Biochemist: The target is a DUF370 domain-containing protein from a Bacillota bacterium.

Target sequence: MFVYLGKDTVIRASSIIAIINWEAVEGSENNHLFLKKAQTKELVRDIAGGKPHSMVITPNAVYLSSVSSTTLKKRAENPHYQAWDT

Starting nanobody, numbered sequentially: QVQLVESGGGSAQPGGSLRLSCAVSGSSSIPLYMGWFRQAPGKQRELVARIRPLTNYANYADSVKGRFTISRDNGWNTVYLQSNSLKPEDSAVYYCNVIMYNSASRRKESYWGQGTQVTVSS

This is the structural model for those sequences.
Amino acid sequence: MFVYLGKDTVIRASSIIAIINWEAVEGSENNHLFLKKAQTKELVRDIAGGKPHSMVITPNAVYLSSVSSTTLKKRAENPHYQAWDT
Amino acid sequence: QVQLVESGGGSAQPGGSLRLSCAVSGSSSIPLYMGWFRQAPGKQRELVARIRPLTNYANYADSVKGRFTISRDNGWNTVYLQSNSLKPEDSAVYYCNVIMYNSASRRKESYWGQGTQVTVSS
Repeated sequence: MFVYLGKDTVIRASSIIAIINWEAVEGSENNHLFLKKAQTKELVRDIAGGKPHSMVITPNAVYLSSVSSTTLKKRAENPHYQAWDT
Repeated sequence: QVQLVESGGGSAQPGGSLRLSCAVSGSSSIPLYMGWFRQAPGKQRELVARIRPLTNYANYADSVKGRFTISRDNGWNTVYLQSNSLKPEDSAVYYCNVIMYNSASRRKESYWGQGTQVTVSS
């Protein structure tokens, strides 16, 4: 079962630890520190061109996606909807 | 209290370079945005360059793309503007700006420097 994150990026739904809206990331010093540490470890994959709407945490990577956290949560619940056209 | 101190302004010849610096003090938080605006006499203040520390994304006004580069130190305490290939049209007061999240108010708050003059001879 897969979730489309945008920009040709698809991940297994079972690998998702958290989906966090970007406003919540901006408003949390703990999320700032987490993201900075992930960047230092080269775990961050920015697929939003520097303007994310969500952060998706997995064991192996932290994705910055231009797709809203609400939309990604819906995709994770209903993978049959997912469009493969960009 | 967040304070911004600009330096590096001055005079240049056309085609010359200046490096502007802005030191940010009074907060341990990483800014959400850091950047430079400028204002020439009789004009409105305009964005020159801005960087998002959380994503390292930088954007520039069209008039300075390819000539100006925004950068920062590793601790995000200082932001720089390397201004190359200067033109008389770049003459303005340059203002440093940061936007910080204030956890107590749960609001984004904007802070400005006093400005530094850049003058390019015509």

Structural biologist: Every structure and effect here comes from a computed prediction of the interface, not from measurement.

Biochemist: What does T55→W do in the binder's CDR2?

Structural biologist: T55 rests against target W22, G50 and P52 and hydrogen-bonds to the G50 backbone. The mutant ranks far lower, so threonine stays. No reliable binding pose emerges, probably because tryptophan is too bulky here and lacks threonine's hydroxyl.

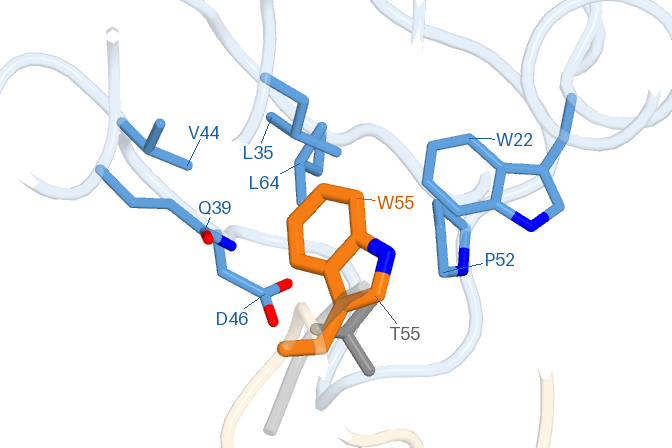
T55→W laid onto the earlier pose near target W22, L35, Q39, V44, D46, P52 and L64, with the old side chain gray, the new orange and the target blue. Here and below, any dashes link polar atoms that lie close in one sampled model; the text follows the consensus of the predictions, so the two can differ.

Biochemist: What about I30→L/P31→I/S105→A?

Structural biologist: In CDR1, I30 touches target K36, while P31, like S105 in CDR3, has no steady partner. The combination is predicted to improve binding and becomes the parent sequence. L30 now lies against target G27, E29 and H32, and I31 grazes H32. Binder R52 gains a salt bridge to target E26, L54 also meets E26, and the P53 backbone bonds to target Q39, although binder S29 and T55 lose hydrogen bonds. CDR1 may sit better, but no single edit can be credited.

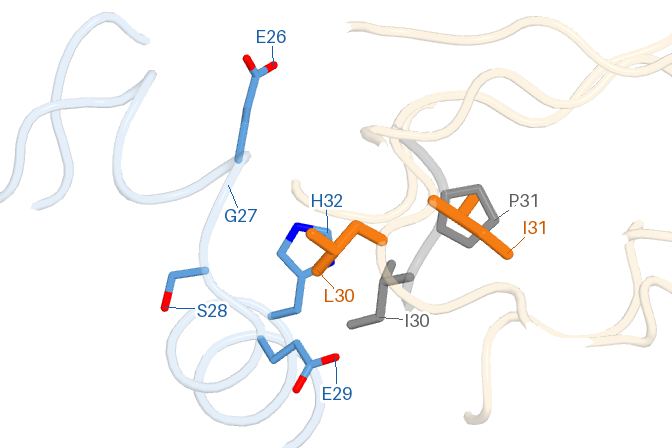
I30→L/P31→I near target E26, G27, S28, E29 and H32, with the old binder laid onto the new pose.

Biochemist: And A104→R in CDR3?

Structural biologist: A104 makes no lasting target contact. The ranking is essentially unchanged, and the edit is dropped. Arginine finds no partner either, while binder W76 loses contact with target H32.

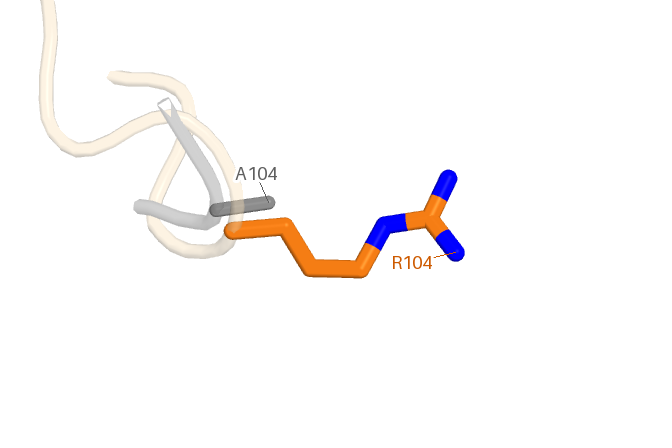
A104→R, with no target residue close enough to draw.

Biochemist: How does S28→T in CDR1 fare?

Structural biologist: Binder S28 has no steady hold on the target. The mutant ranks about level, so serine stays. Threonine's extra methyl apparently has nothing to rest against.

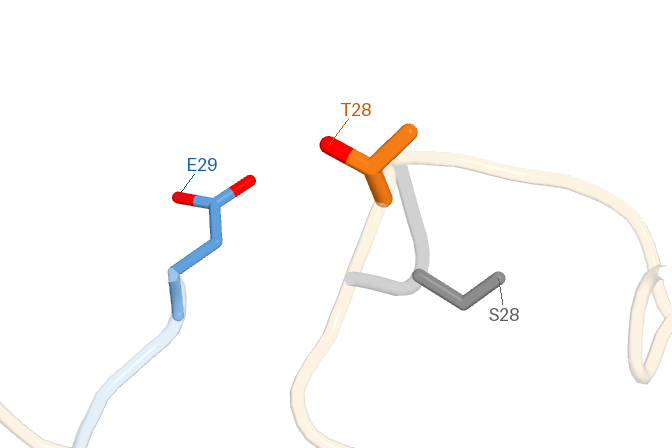
S28→T near target E29, with the old binder laid onto the new pose.

Biochemist: And the same swap in CDR3, S103→T?

Structural biologist: S103 also lacks a steady partner. Predicted binding hardly moves, and the parent sequence stands. T103 only brushes target G27, presumably too lightly to matter.

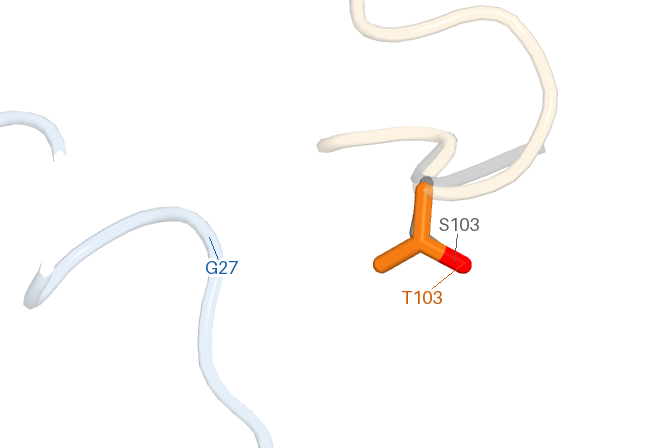
S103→T beside target G27.

Biochemist: What happens with S29→Y/L32→I/Y57→H?

Structural biologist: In CDR1, S29 grazes target E29 and H32, and L32 leans on target E26. In CDR2, Y57 covers target G49 and G50. These edits are predicted to impair binding greatly and are discarded. Without a dependable pose, contacts cannot show which is responsible.

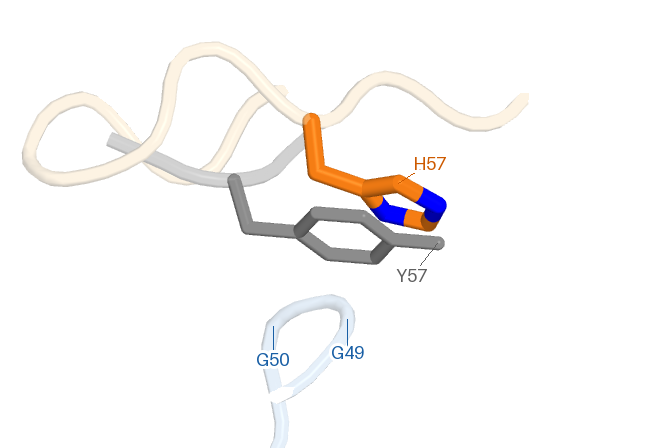
Y57→H beside target G49 and G50.

Biochemist: How about P53→V/S103→T/A104→R/K108→R?

Structural biologist: The backbone of P53 in CDR2 bonds to target Q39. In CDR3, K108 just reaches target E26, while S103 and A104 lack steady contacts. This mutant ranks higher and becomes the parent sequence. R108 forms a salt bridge with E26, T103 brushes target G27, and V53 and R104 have no steady partners. Binder R52 trades its bonds to target E26 and G50 for contact with K51, and binder T55 regains its G50 hydrogen bond. That rearrangement may explain the gain, though no edit is isolated as its cause.

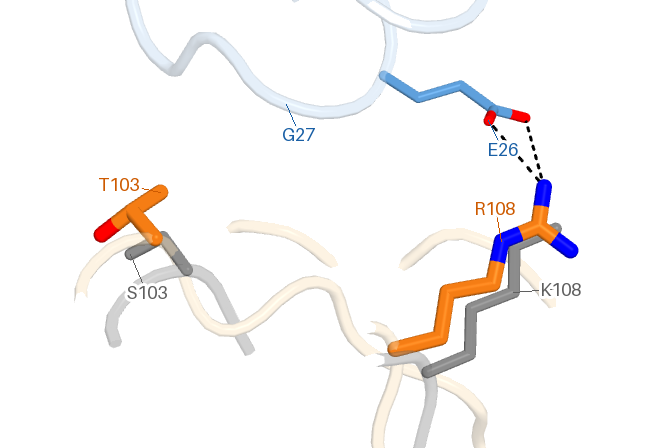
K108→R/S103→T near target E26 and G27.

Biochemist: What comes of I31→L/L32→I/R52→K/Y57→F?

Structural biologist: I31 grazes target H32 and L32 meets target E26; in CDR2, R52 touches target K51, and Y57 covers G50 and K51. The mutant falls far down the ranking and is dropped. L31 and I32 keep the old contacts, K52 bonds to the target G50 backbone, and F57 lies over G49 and G50. Losing both K51 contacts might contribute, but the edits cannot be separated.

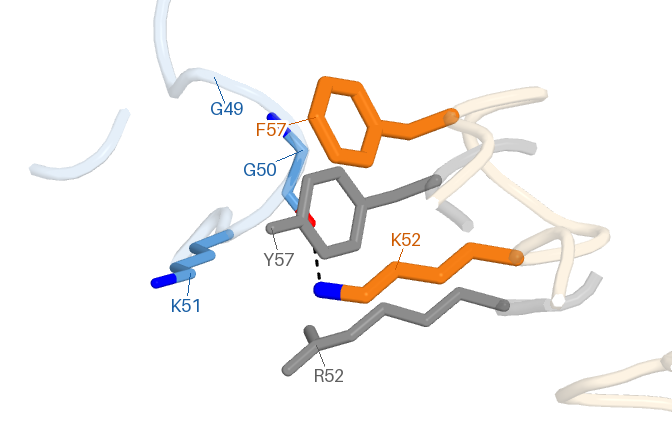
Y57→F/R52→K near target G49, G50 and K51.

Biochemist: And L32→P alone?

Structural biologist: Binder L32 sits against target E26. Proline is predicted to impair binding severely, so leucine stays. P32 still touches E26, so contacts do not explain the loss; proline may distort the loop's backbone.

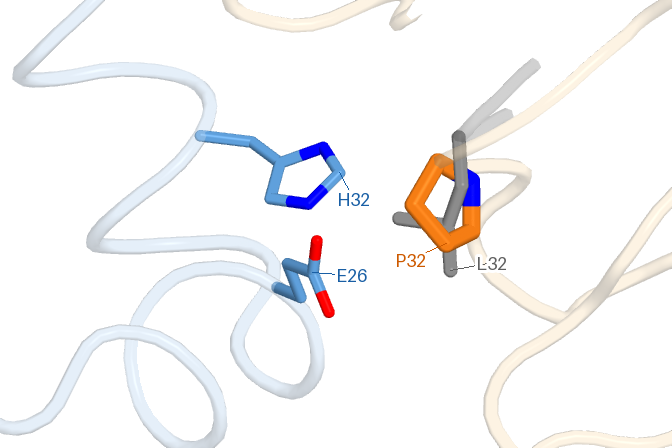
L32→P near target E26 and H32.

Biochemist: What does N56→G do in CDR2?

Structural biologist: N56 has no stable target contact. The mutant ranks higher and is the new parent sequence. G56 has no partner either, but the binder's framework gains some: R72 hydrogen-bonds to target Q39, the G75 backbone bonds to target K36, and W76 meets target L35. Glycine's backbone freedom may let the loop turn so that the neighbouring framework settles against the helix.

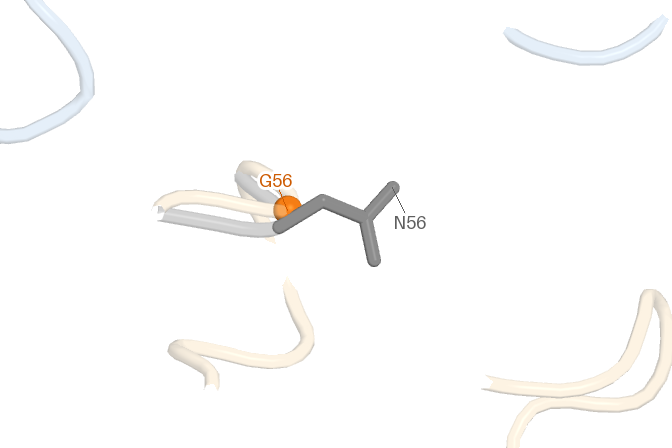
N56→G, with no target residue near enough to show.

Biochemist: What about I31→L/R52→K/T55→I/Y101→F?

Structural biologist: I31 brushes target H32, R52 touches target K51, and Y101 in CDR3 covers target G27. T55 nestles among target W22, G50 and P52, bonding to G50. Predicted binding is impaired, so the parent sequence stays. L31 and F101 keep their contacts. I55 adds target L64 but cannot make the hydroxyl's bond; K52 bonds to G50 instead, and both K52 and Y57 are off K51. Binder W76 also leaves target L35. The altered CDR2 contacts are a plausible cause.

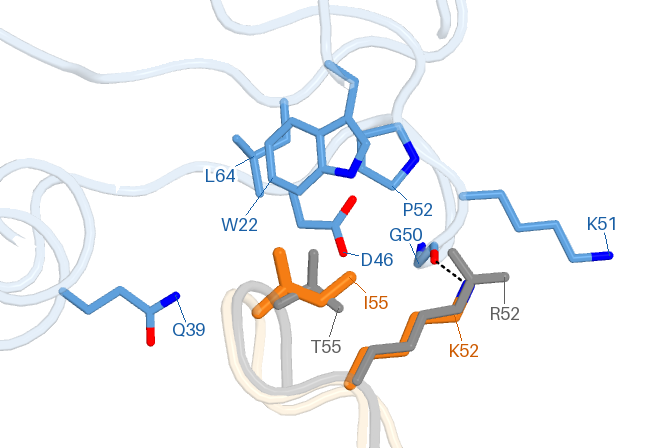
T55→I/R52→K near target W22, Q39, D46, G50, K51, P52 and L64.

Biochemist: How does L32→I/T103→S/R108→K compare?

Structural biologist: L32 touches target E26, R108 pairs with its charge, and T103 grazes target G27. The mutant ranks about the same and is not adopted. I32 and K108 preserve both E26 interactions, S103 loses the light touch, and the binder S29 backbone bonds to target H32. Either positive residue seems to serve at 108, and L32→I alone probably does not account for the earlier losses.

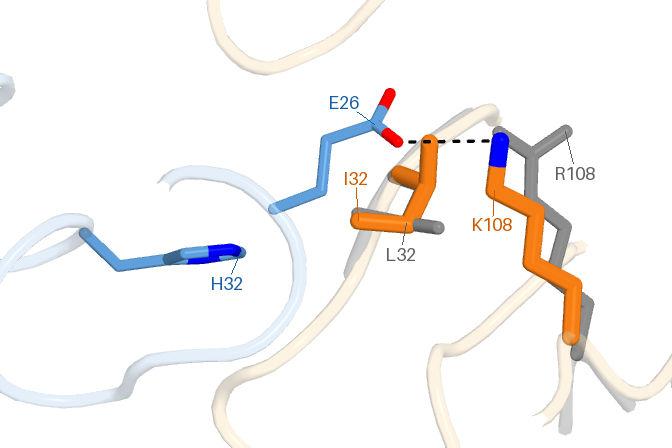
L32→I/R108→K near target E26 and H32.

Biochemist: And L30→I/I31→P/G56→N/R108→K?

Structural biologist: L30 spans target G27, S28, E29 and H32, I31 grazes H32, G56 has no partner, and R108 pairs with target E26. Restoring these starting residues ranks far lower, and the parent sequence stands. I30 retains only H32, P31 loses contact, and the framework contacts that came with G56 vanish. K108 keeps the salt bridge, which points toward the other edits.

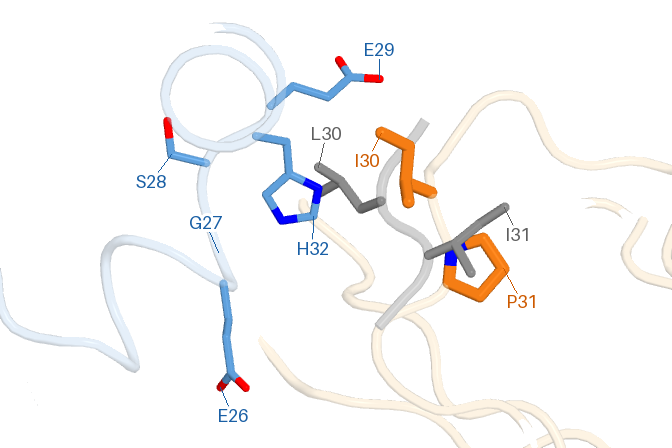
L30→I/I31→P near target E26, G27, S28, E29 and H32.

Biochemist: What is the effect of L30→V/L32→K/T55→S?

Structural biologist: L30 covers that same patch, L32 meets target E26, and T55 sits by target W22, G50 and P52. The set is predicted to impair binding sharply and is discarded. No trustworthy pose remains. Shortening two side chains and charging a third may remove too much nonpolar packing.

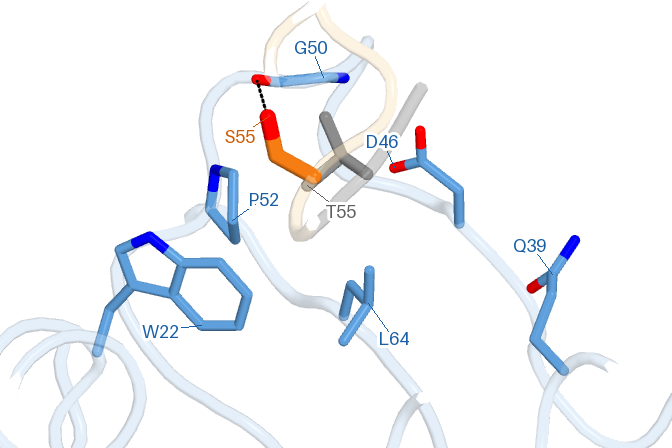
T55→S near target W22, Q39, D46, G50, P52 and L64.

Biochemist: What does S28→T do in this parent sequence?

Structural biologist: Binder S28 still lacks a steady contact. The ranking again holds level, and serine stays. Threonine likewise engages nothing.

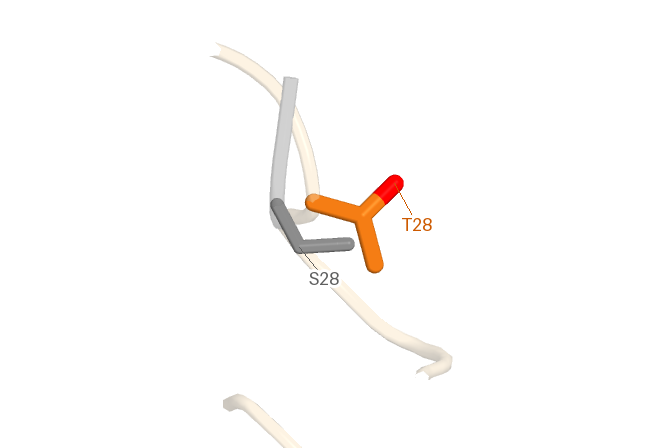
S28→T, with no target residue within drawing range.

Biochemist: And L30→Q?

Structural biologist: L30 lies across target G27, S28, E29 and H32. Glutamine ranks lower and is dropped. It keeps E29 and H32 but loses G27 and S28, suggesting that a polar amide fits this patch less well than leucine's forked, nonpolar tip.

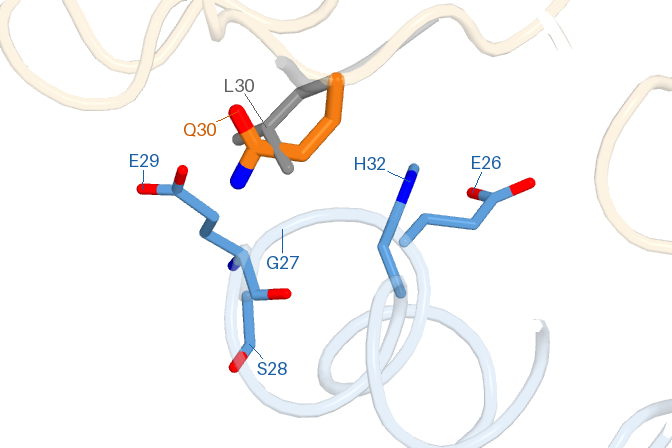
L30→Q near target E26, G27, S28, E29 and H32.

Biochemist: Which design ranks highest overall?

Structural biologist: The one carrying I30→L/P31→I/P53→V/N56→G/S103→T/A104→R/S105→A/K108→R. It ranks far above the start, with a confidently predicted interface.

Its sequence: QVQLVESGGGSAQPGGSLRLSCAVSGSSSLILYMGWFRQAPGKQRELVARIRVLTGYANYADSVKGRFTISRDNGWNTVYLQSNSLKPEDSAVYYCNVIMYNTRARRRESYWGQGTQVTVSS

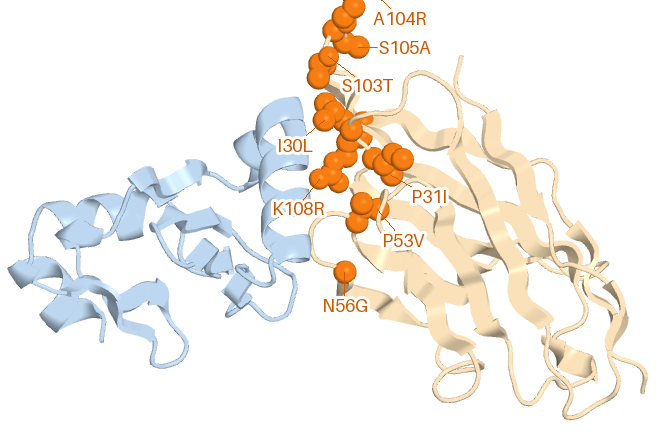
The whole final complex, with the target pale blue, the binder pale orange and side chains that differ from the start as orange spheres.

Biochemist: So what does this target want from a binder?

Structural biologist: The predictions favor leucine at binder position 30, against target G27 to E29 and H32. Target E26 suits leucine or isoleucine at 32 and a positive charge at 108, while binder Y101 covers G27.

In CDR2, they favor small, hydroxyl-bearing T55 by target W22 and the G50 backbone, with R52 and Y57 against target K51. Binder L54, never varied, supplies nonpolar contact with target W22, E26, H32 and L35. Glycine at 56 appears to help indirectly, letting framework R72, G75 and W76 engage target L35, K36 and Q39.

They argue against tryptophan at 55, proline at 32 and glutamine at 30. Replacing R52 or Y57, or putting isoleucine or serine at 55, also looks risky, though that evidence comes only from combined edits. The single edits at binder 28, 103 and 104 offer no clear predicted gain.